Mutating a helical minibinder against a Listeria DUF5085 family protein

Target, a DUF5085 family protein from Listeria: MVIEEEKIAYKNVVSQSYWVHYTDFDKALKDFINNVLSEGLTLAGNLFYSLNNVPIDENMHVEIFVPIREEWYSGGSGLTFRSYFLIDQMIMSRYTGDYQKLTEFAYAEILRHMDEENLEQITPFFHELAGDRSLQYTQLKVGVREKI

Starting binder: MDLDELLMIMMLPFMQILVMMIRRKMKKLEKKGGSKAGKKEMEKMEKFEEKIKKKRKELDEEFEEAMKEE

Predicted structure:
Amino acid sequence: MVIEEEKIAYKNVVSQSYWVHYTDFDKALKDFINNVLSEGLTLAGNLFYSLNNVPIDENMHVEIFVPIREEWYSGGSGLTFRSYFLIDQMIMSRYTGDYQKLTEFAYAEILRHMDEENLEQITPFFHELAGDRSLQYTQLKVGVREKI
Amino acid sequence: MDLDELLMIMMLPFMQILVMMIRRKMKKLEKKGGSKAGKKEMEKMEKFEEKIKKKRKELDEEFEEAMKEE
């Protein structure tokens, strides 16, 4: 099910961009988490990432984000600080568990919804790792606007 | 769940998203018709999709093995 009028909105977000071979996404995630923790920062929200290209040559541009508790950070170690991160006018599909089938289904739902509602994508796809100790799920979000 | 398990779990949906992005791009290219450059790009994408599927299968096997080790 596609949910409209969604957003990504967080205060005090750090992020890092990576150009990596697609098989090294886990290394980029690990590097990011280690960099944030080594700077003495405290994680305060959902980790999310964007896929900024279609990686035809096997290399991808990924940006990884996490909110922190600290209200200021001067930078360093490849980290970028934003006092506020906001993308609105997004559509979202969420999935848990069976990642192969449900990921494909969620992506297909988003694409079908854009076609049916005459929407165009205006941001990369974002993947937000959400939930609590009892249920973890992924939210697939993309910013959209009406085609003219 | 430790960091390594979390990273492995995140790799699996990531690989599937890559497959879907490649398929979307190939579908758009087919609609534009068959230029010589478009055919080469299509061939590269098809080869890449197969590599991703193979890597995904390897990750599935690694994840299943890790879950058995508790």

All structures and binding effects here are model predictions, and experiments might show something different.

1. Leu7 to Met and Ile22 to Tyr, both in the binder's first helix, sent computed binding sharply down. Leu7 had rested against target Asp26 and Leu29, while Ile22 only grazed target Val54. The candidate had no reliable binding pose, so neither mutation could be singled out, and the starting design stayed the parent.

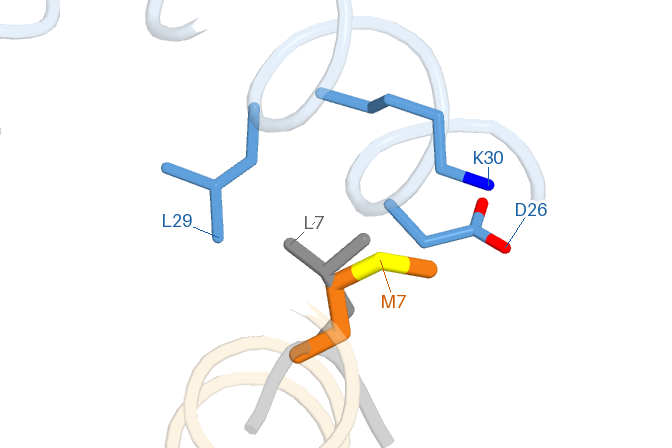
Leu7 to Met by target Asp26, Leu29 and Lys30, with the old side chain gray, the new one orange and target residues blue. Only one of the repeated predictions is pictured each time, with dashes for its possible hydrogen bonds; the text follows the consensus of the predictions, so the two can differ.

2. Lys51 to Arg, in the second helix, left predicted binding about level. Both side chains are long and positive, and both formed a salt bridge with target Glu58, which probably explains the tie. The parent was kept.

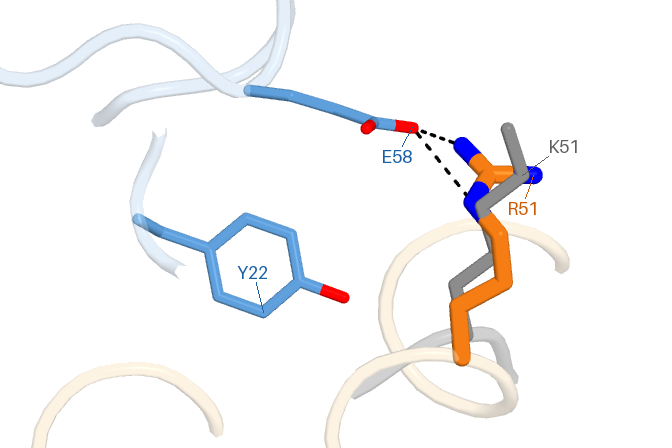
Lys51 to Arg beside target Tyr22 and Glu58.

3. Met11 to Val, Phe14 to Met and Arg24 to Lys together had a neutral predicted effect and were not adopted. Val11 still touched target Phe25 and Asp26, and Met14 reached the same hydrophobic patch as the ring had: target Phe25, Tyr49, Leu51 and Met60. The shorter Lys24 lost arginine's hydrogen bond to target Gln121, so that bond was either dispensable or compensated for.

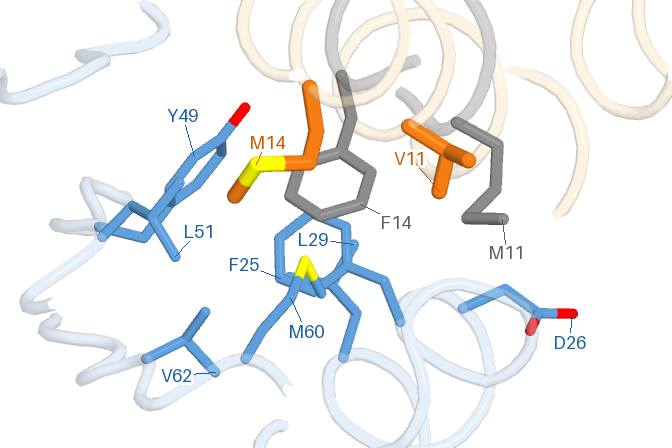
Phe14 to Met and Met11 to Val near target Phe25, Asp26, Tyr49, Leu51 and Met60.

4. With Gln16 to Ser, computed binding went up. Glutamine had lain against target Gln100, Thr103 and Glu104. Serine kept the Thr103 contact and hydrogen-bonded to the backbone of Gln100. A smaller side chain may have let the helix settle closer, since binder Pro13, Leu18 and Met20 gained contacts with target His127, Met60 and Ala108, respectively. This candidate became the parent.

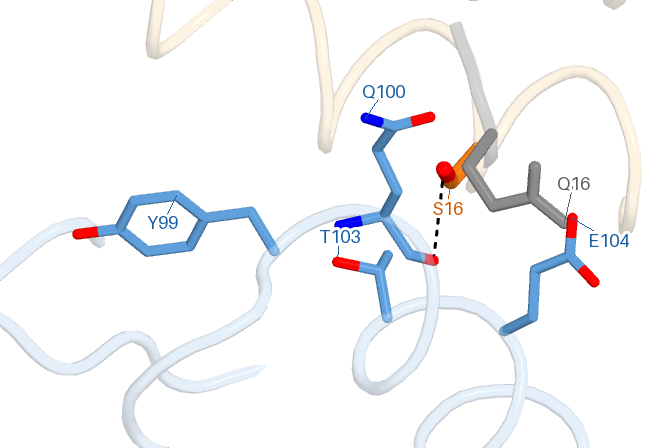
Gln16 to Ser against target Tyr99, Gln100, Thr103 and Glu104.

5. Arg24 to Leu, Met45 to Phe and Lys55 to Val made the candidate far less likely to bind, by the model, and were dropped. Leu24 retained target Leu111 but lost the Tyr107 contact and the Gln121 hydrogen bond. Phe45 added target Val54 to its Ile56 contact, and Val55 touched target Tyr22 instead of Thr23. Removing two positive charges facing an acidic target may have mattered, but no mutation was isolated.

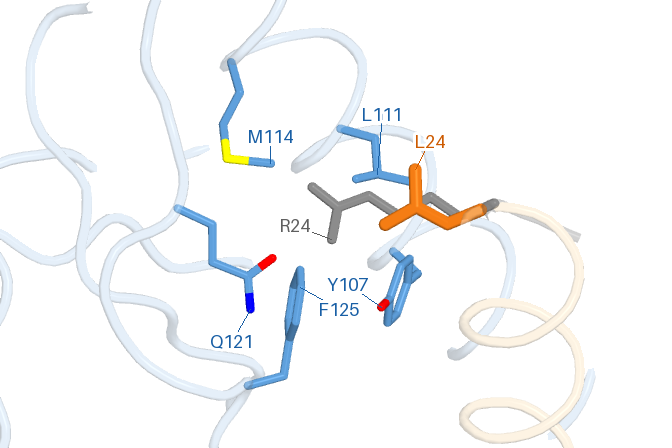
Arg24 to Leu among target Tyr107, Leu111, Met114, Gln121 and Phe125.

6. For Lys25 to His with Lys51 to Arg, the predicted effect was positive, and both were carried forward. His25 lay on target Val54 and Ile56 as lysine had, and Arg51 preserved the salt bridge to target Glu58. Arg51 alone had been neutral on an earlier parent, which hinted that histidine was responsible. Its flat ring might cover those hydrophobic loop residues better, though the unchanged contacts did not explain the gain.

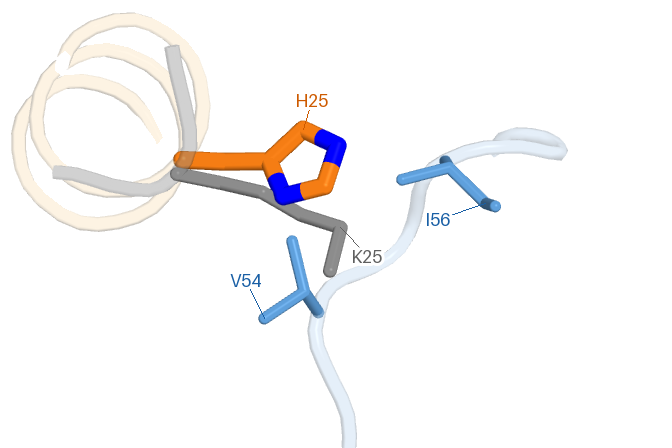
Lys25 to His next to target Val54 and Ile56.

7. Met11 to Gln plus Leu18 to Phe was computed to be strongly unfavorable, so the parent stood. Met11 had covered target Phe25 and Asp26, and Leu18 had sat among target Tyr22, Pro55 and Met60. The model could not place this candidate with confidence, leaving open whether added polarity, added bulk or both were at fault.

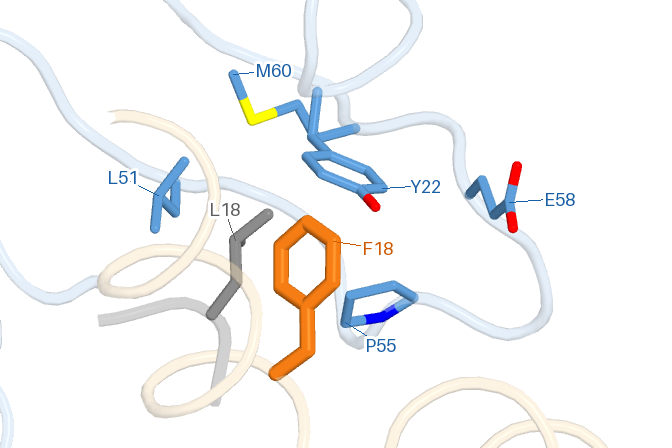
Leu18 to Phe near target Tyr22, Leu51, Pro55, Glu58 and Met60.

8. Leu6 to Phe, Pro13 to Leu and Ile17 to Leu were together expected to help, giving a new parent. Leu6 had hardly reached target Leu129, whereas the larger Phe6 packed against both Leu129 and Leu47. Leu13 kept target Tyr99 and His127 and exchanged Thr103 for Thr138. Leu17 kept target Leu51 and Tyr107, gained Tyr49, and gave up Thr103, His127 and Leu140. Binder Ser16 lost its hydrogen bond. Wider hydrophobic coverage and removal of a mid-helix proline were both plausible causes, but the credit belonged to the set.

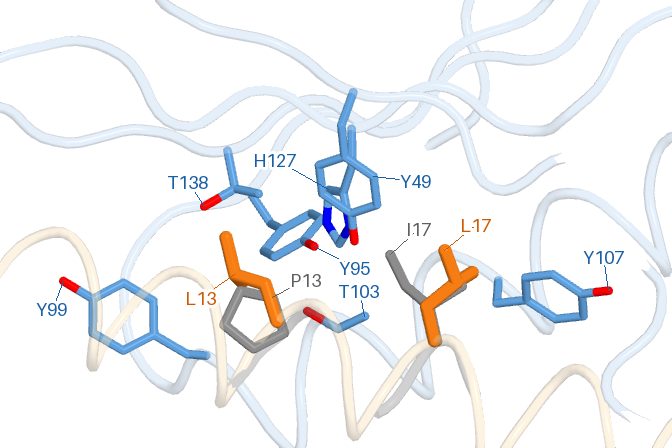
Ile17 to Leu and Pro13 to Leu facing target Tyr49, Tyr99, Thr103, Tyr107, His127 and Thr138.

9. Computed binding fell steeply with Leu7 to Phe and Phe48 to His, and neither was kept. Leu7 had packed against target Leu29 and Lys30, while Phe48 had spanned target Tyr22, Pro55, Asp57, Glu58 and Met60. No dependable pose emerged. Crowding at position 7 or a more polar ring at 48 could have been the reason.

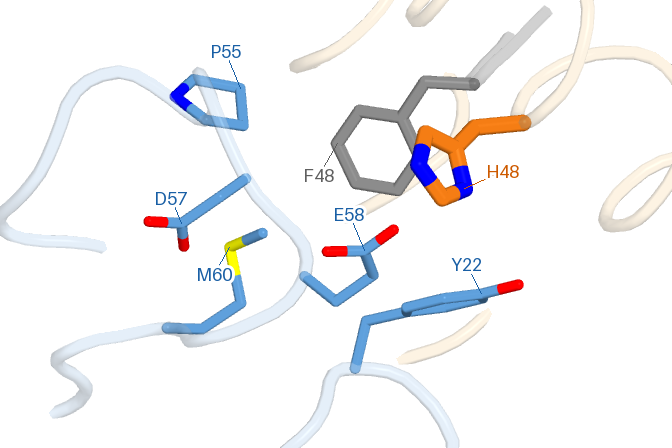
Phe48 to His, laid onto the earlier design's pose, with target Tyr22, Pro55, Asp57, Glu58 and Met60.

10. Leu18 to Phe on its own was expected to hurt, and the parent remained. The ring met the same target residues as leucine, Tyr22, Pro55 and Met60, but other contacts shifted. Binder Phe14 traded target Val62 for Leu51, Arg24 lost a hydrogen bond to target Tyr107, and His25 left target Ile56. The extra bulk may have nudged the helix out of its seat.

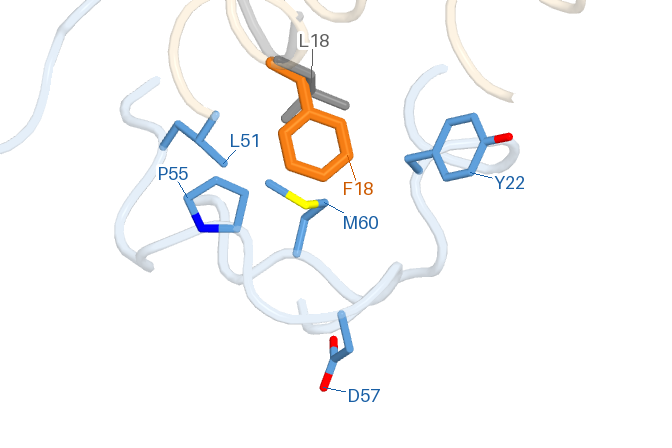
Leu18 to Phe among target Tyr22, Leu51, Pro55, Asp57 and Met60.

11. Leu7 to Val, Lys55 to Tyr and Asp60 to Met had a strongly negative predicted effect and were discarded. In the parent, Leu7 touched target Leu29 and Lys30, Lys55 touched target Thr23, and Asp60 hydrogen-bonded to target Gln100. Methionine could not be expected to replace that bond, and valine is shorter than leucine and less suited to helices. With the pose uncertain, these remained guesses.

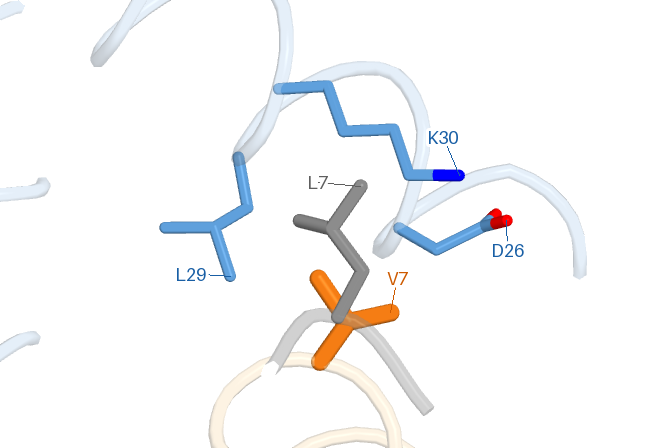
Leu7 to Val by target Asp26, Leu29 and Lys30.

12. Met11 to Trp with Leu13 to Asn drove computed binding far down, leaving the parent in place. Trp11 kept methionine's contacts with target Thr23, Phe25 and Asp26. Asn13 held target Tyr99 and His127, lost Thr138 and gained a hydrogen bond to Thr103. That bond may not have repaid the cost of burying a polar group, though tryptophan's bulk was also a suspect.

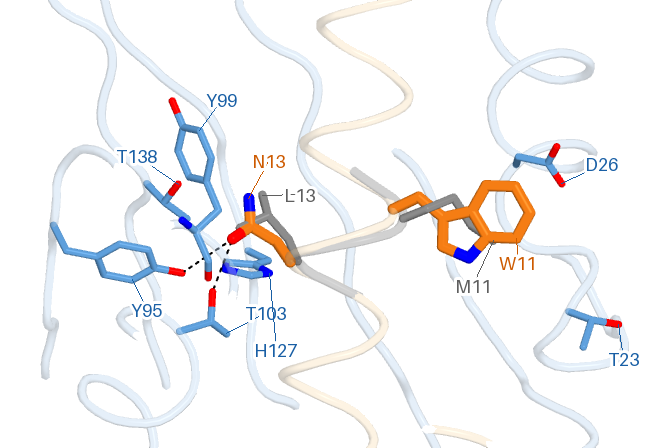
Leu13 to Asn and Met11 to Trp with target Thr23, Asp26, Tyr99, Thr103, His127 and Thr138.

13. Met11 to Gln, Leu18 to Phe and Lys31 to Arg were computed to be very unfavorable and were set aside. Gln11 touched only target Asp26, losing Thr23 and Phe25. Phe18 kept leucine's partners, and position 31 had no lasting target contact before or after. The drop exceeded that for Phe18 alone, suggesting that lost hydrophobic packing at position 11 added to it.

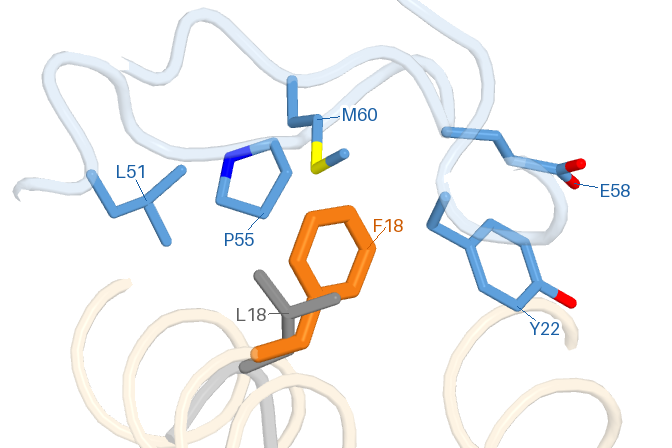
Leu18 to Phe alongside target Tyr22, Leu51, Pro55, Glu58 and Met60.

14. Leu18 to Glu made little difference to computed binding, so leucine stayed. Glutamate still packed against target Tyr22, Pro55 and Met60, perhaps using its methylene groups while pointing its charge toward solvent. Compared with the phenylalanine result, this suggested that the site was more sensitive to bulk than to polarity.

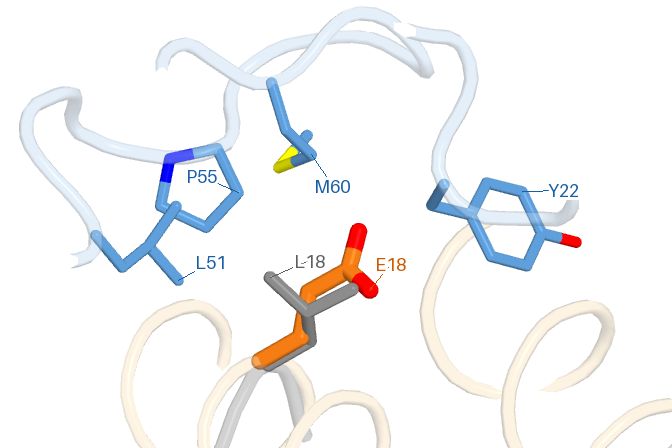
Leu18 to Glu amid target Tyr22, Leu51, Pro55 and Met60.

15. After Leu17 to Pro, the candidate was less likely to bind, by the model, and was not kept. Proline retained target Leu51 and Tyr107 and picked up Thr103 and His127, but lost Tyr49. Farther along the helix, binder Phe6 traded target Leu47 for Ile33. Proline cannot donate a backbone hydrogen bond, so it may have distorted the helix.

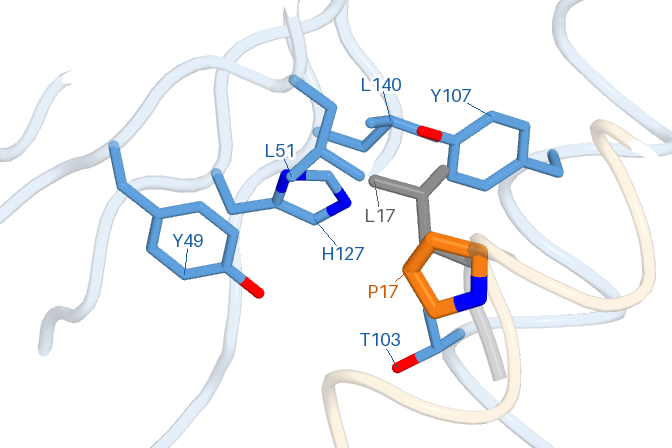
Leu17 to Pro near target Tyr49, Leu51, Thr103, Tyr107, His127 and Leu140.

16. The predicted effect of Leu18 to Phe with Ile52 to Val was negative, and the parent held. Phe18 kept target Tyr22 and Pro55 but exchanged Met60 for Leu51, while Val52 touched target Tyr22 as isoleucine had. The decline resembled that for Phe18 alone, so the ring was the likelier cause.

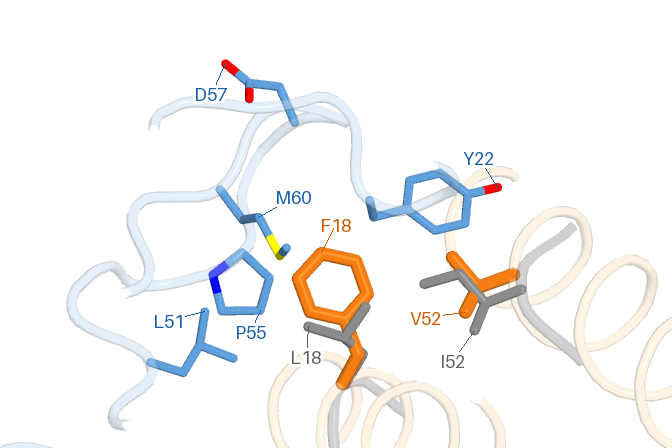
Leu18 to Phe and Ile52 to Val around target Tyr22, Leu51, Pro55, Asp57 and Met60.

Candidate 8 was the best overall, with a confidently modelled interface and far better predicted binding than the start. It carried Leu6 to Phe, Pro13 to Leu, Gln16 to Ser, Ile17 to Leu, Lys25 to His and Lys51 to Arg.

Final binder: MDLDEFLMIMMLLFMSLLVMMIRRHMKKLEKKGGSKAGKKEMEKMEKFEERIKKKRKELDEEFEEAMKEE

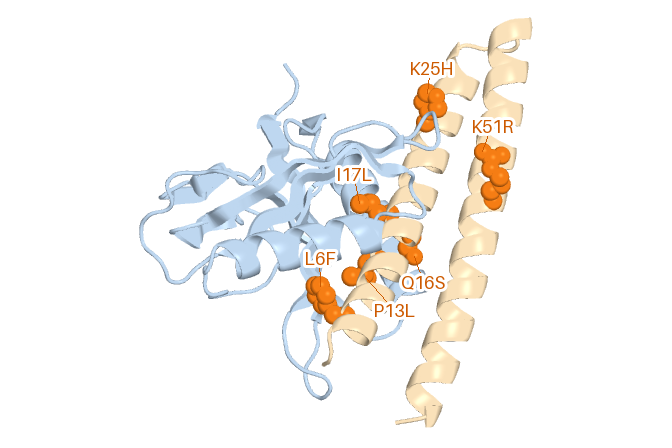
The final complex, with the target pale blue, the binder pale orange and the side chains that differ from the start as orange spheres.

For this target, the predictions favored an unbroken first helix with a hydrophobic face. On the binder, that meant Phe6 on target Leu47 and Leu129, Leu13 by target Tyr99 and His127, Phe14 on target Phe25, Tyr49 and Met60, and Leu17 by target Leu51 and Tyr107. Position 11 appeared to suit a modest nonpolar side chain, 16 a small one, and 18 one less bulky than phenylalanine. Around this core, the favored design placed His25 and Phe48 against the target loop around Pro55, a positive residue at 51 opposite target Glu58, and Arg23 and Arg56 opposite target Glu104.

The clearest things to avoid, by the model, were phenylalanine at binder position 18 and proline at 17. Replacing Leu7, or introducing Gln11, Trp11 or Asn13, always accompanied large predicted losses, though each was tested only alongside other mutations.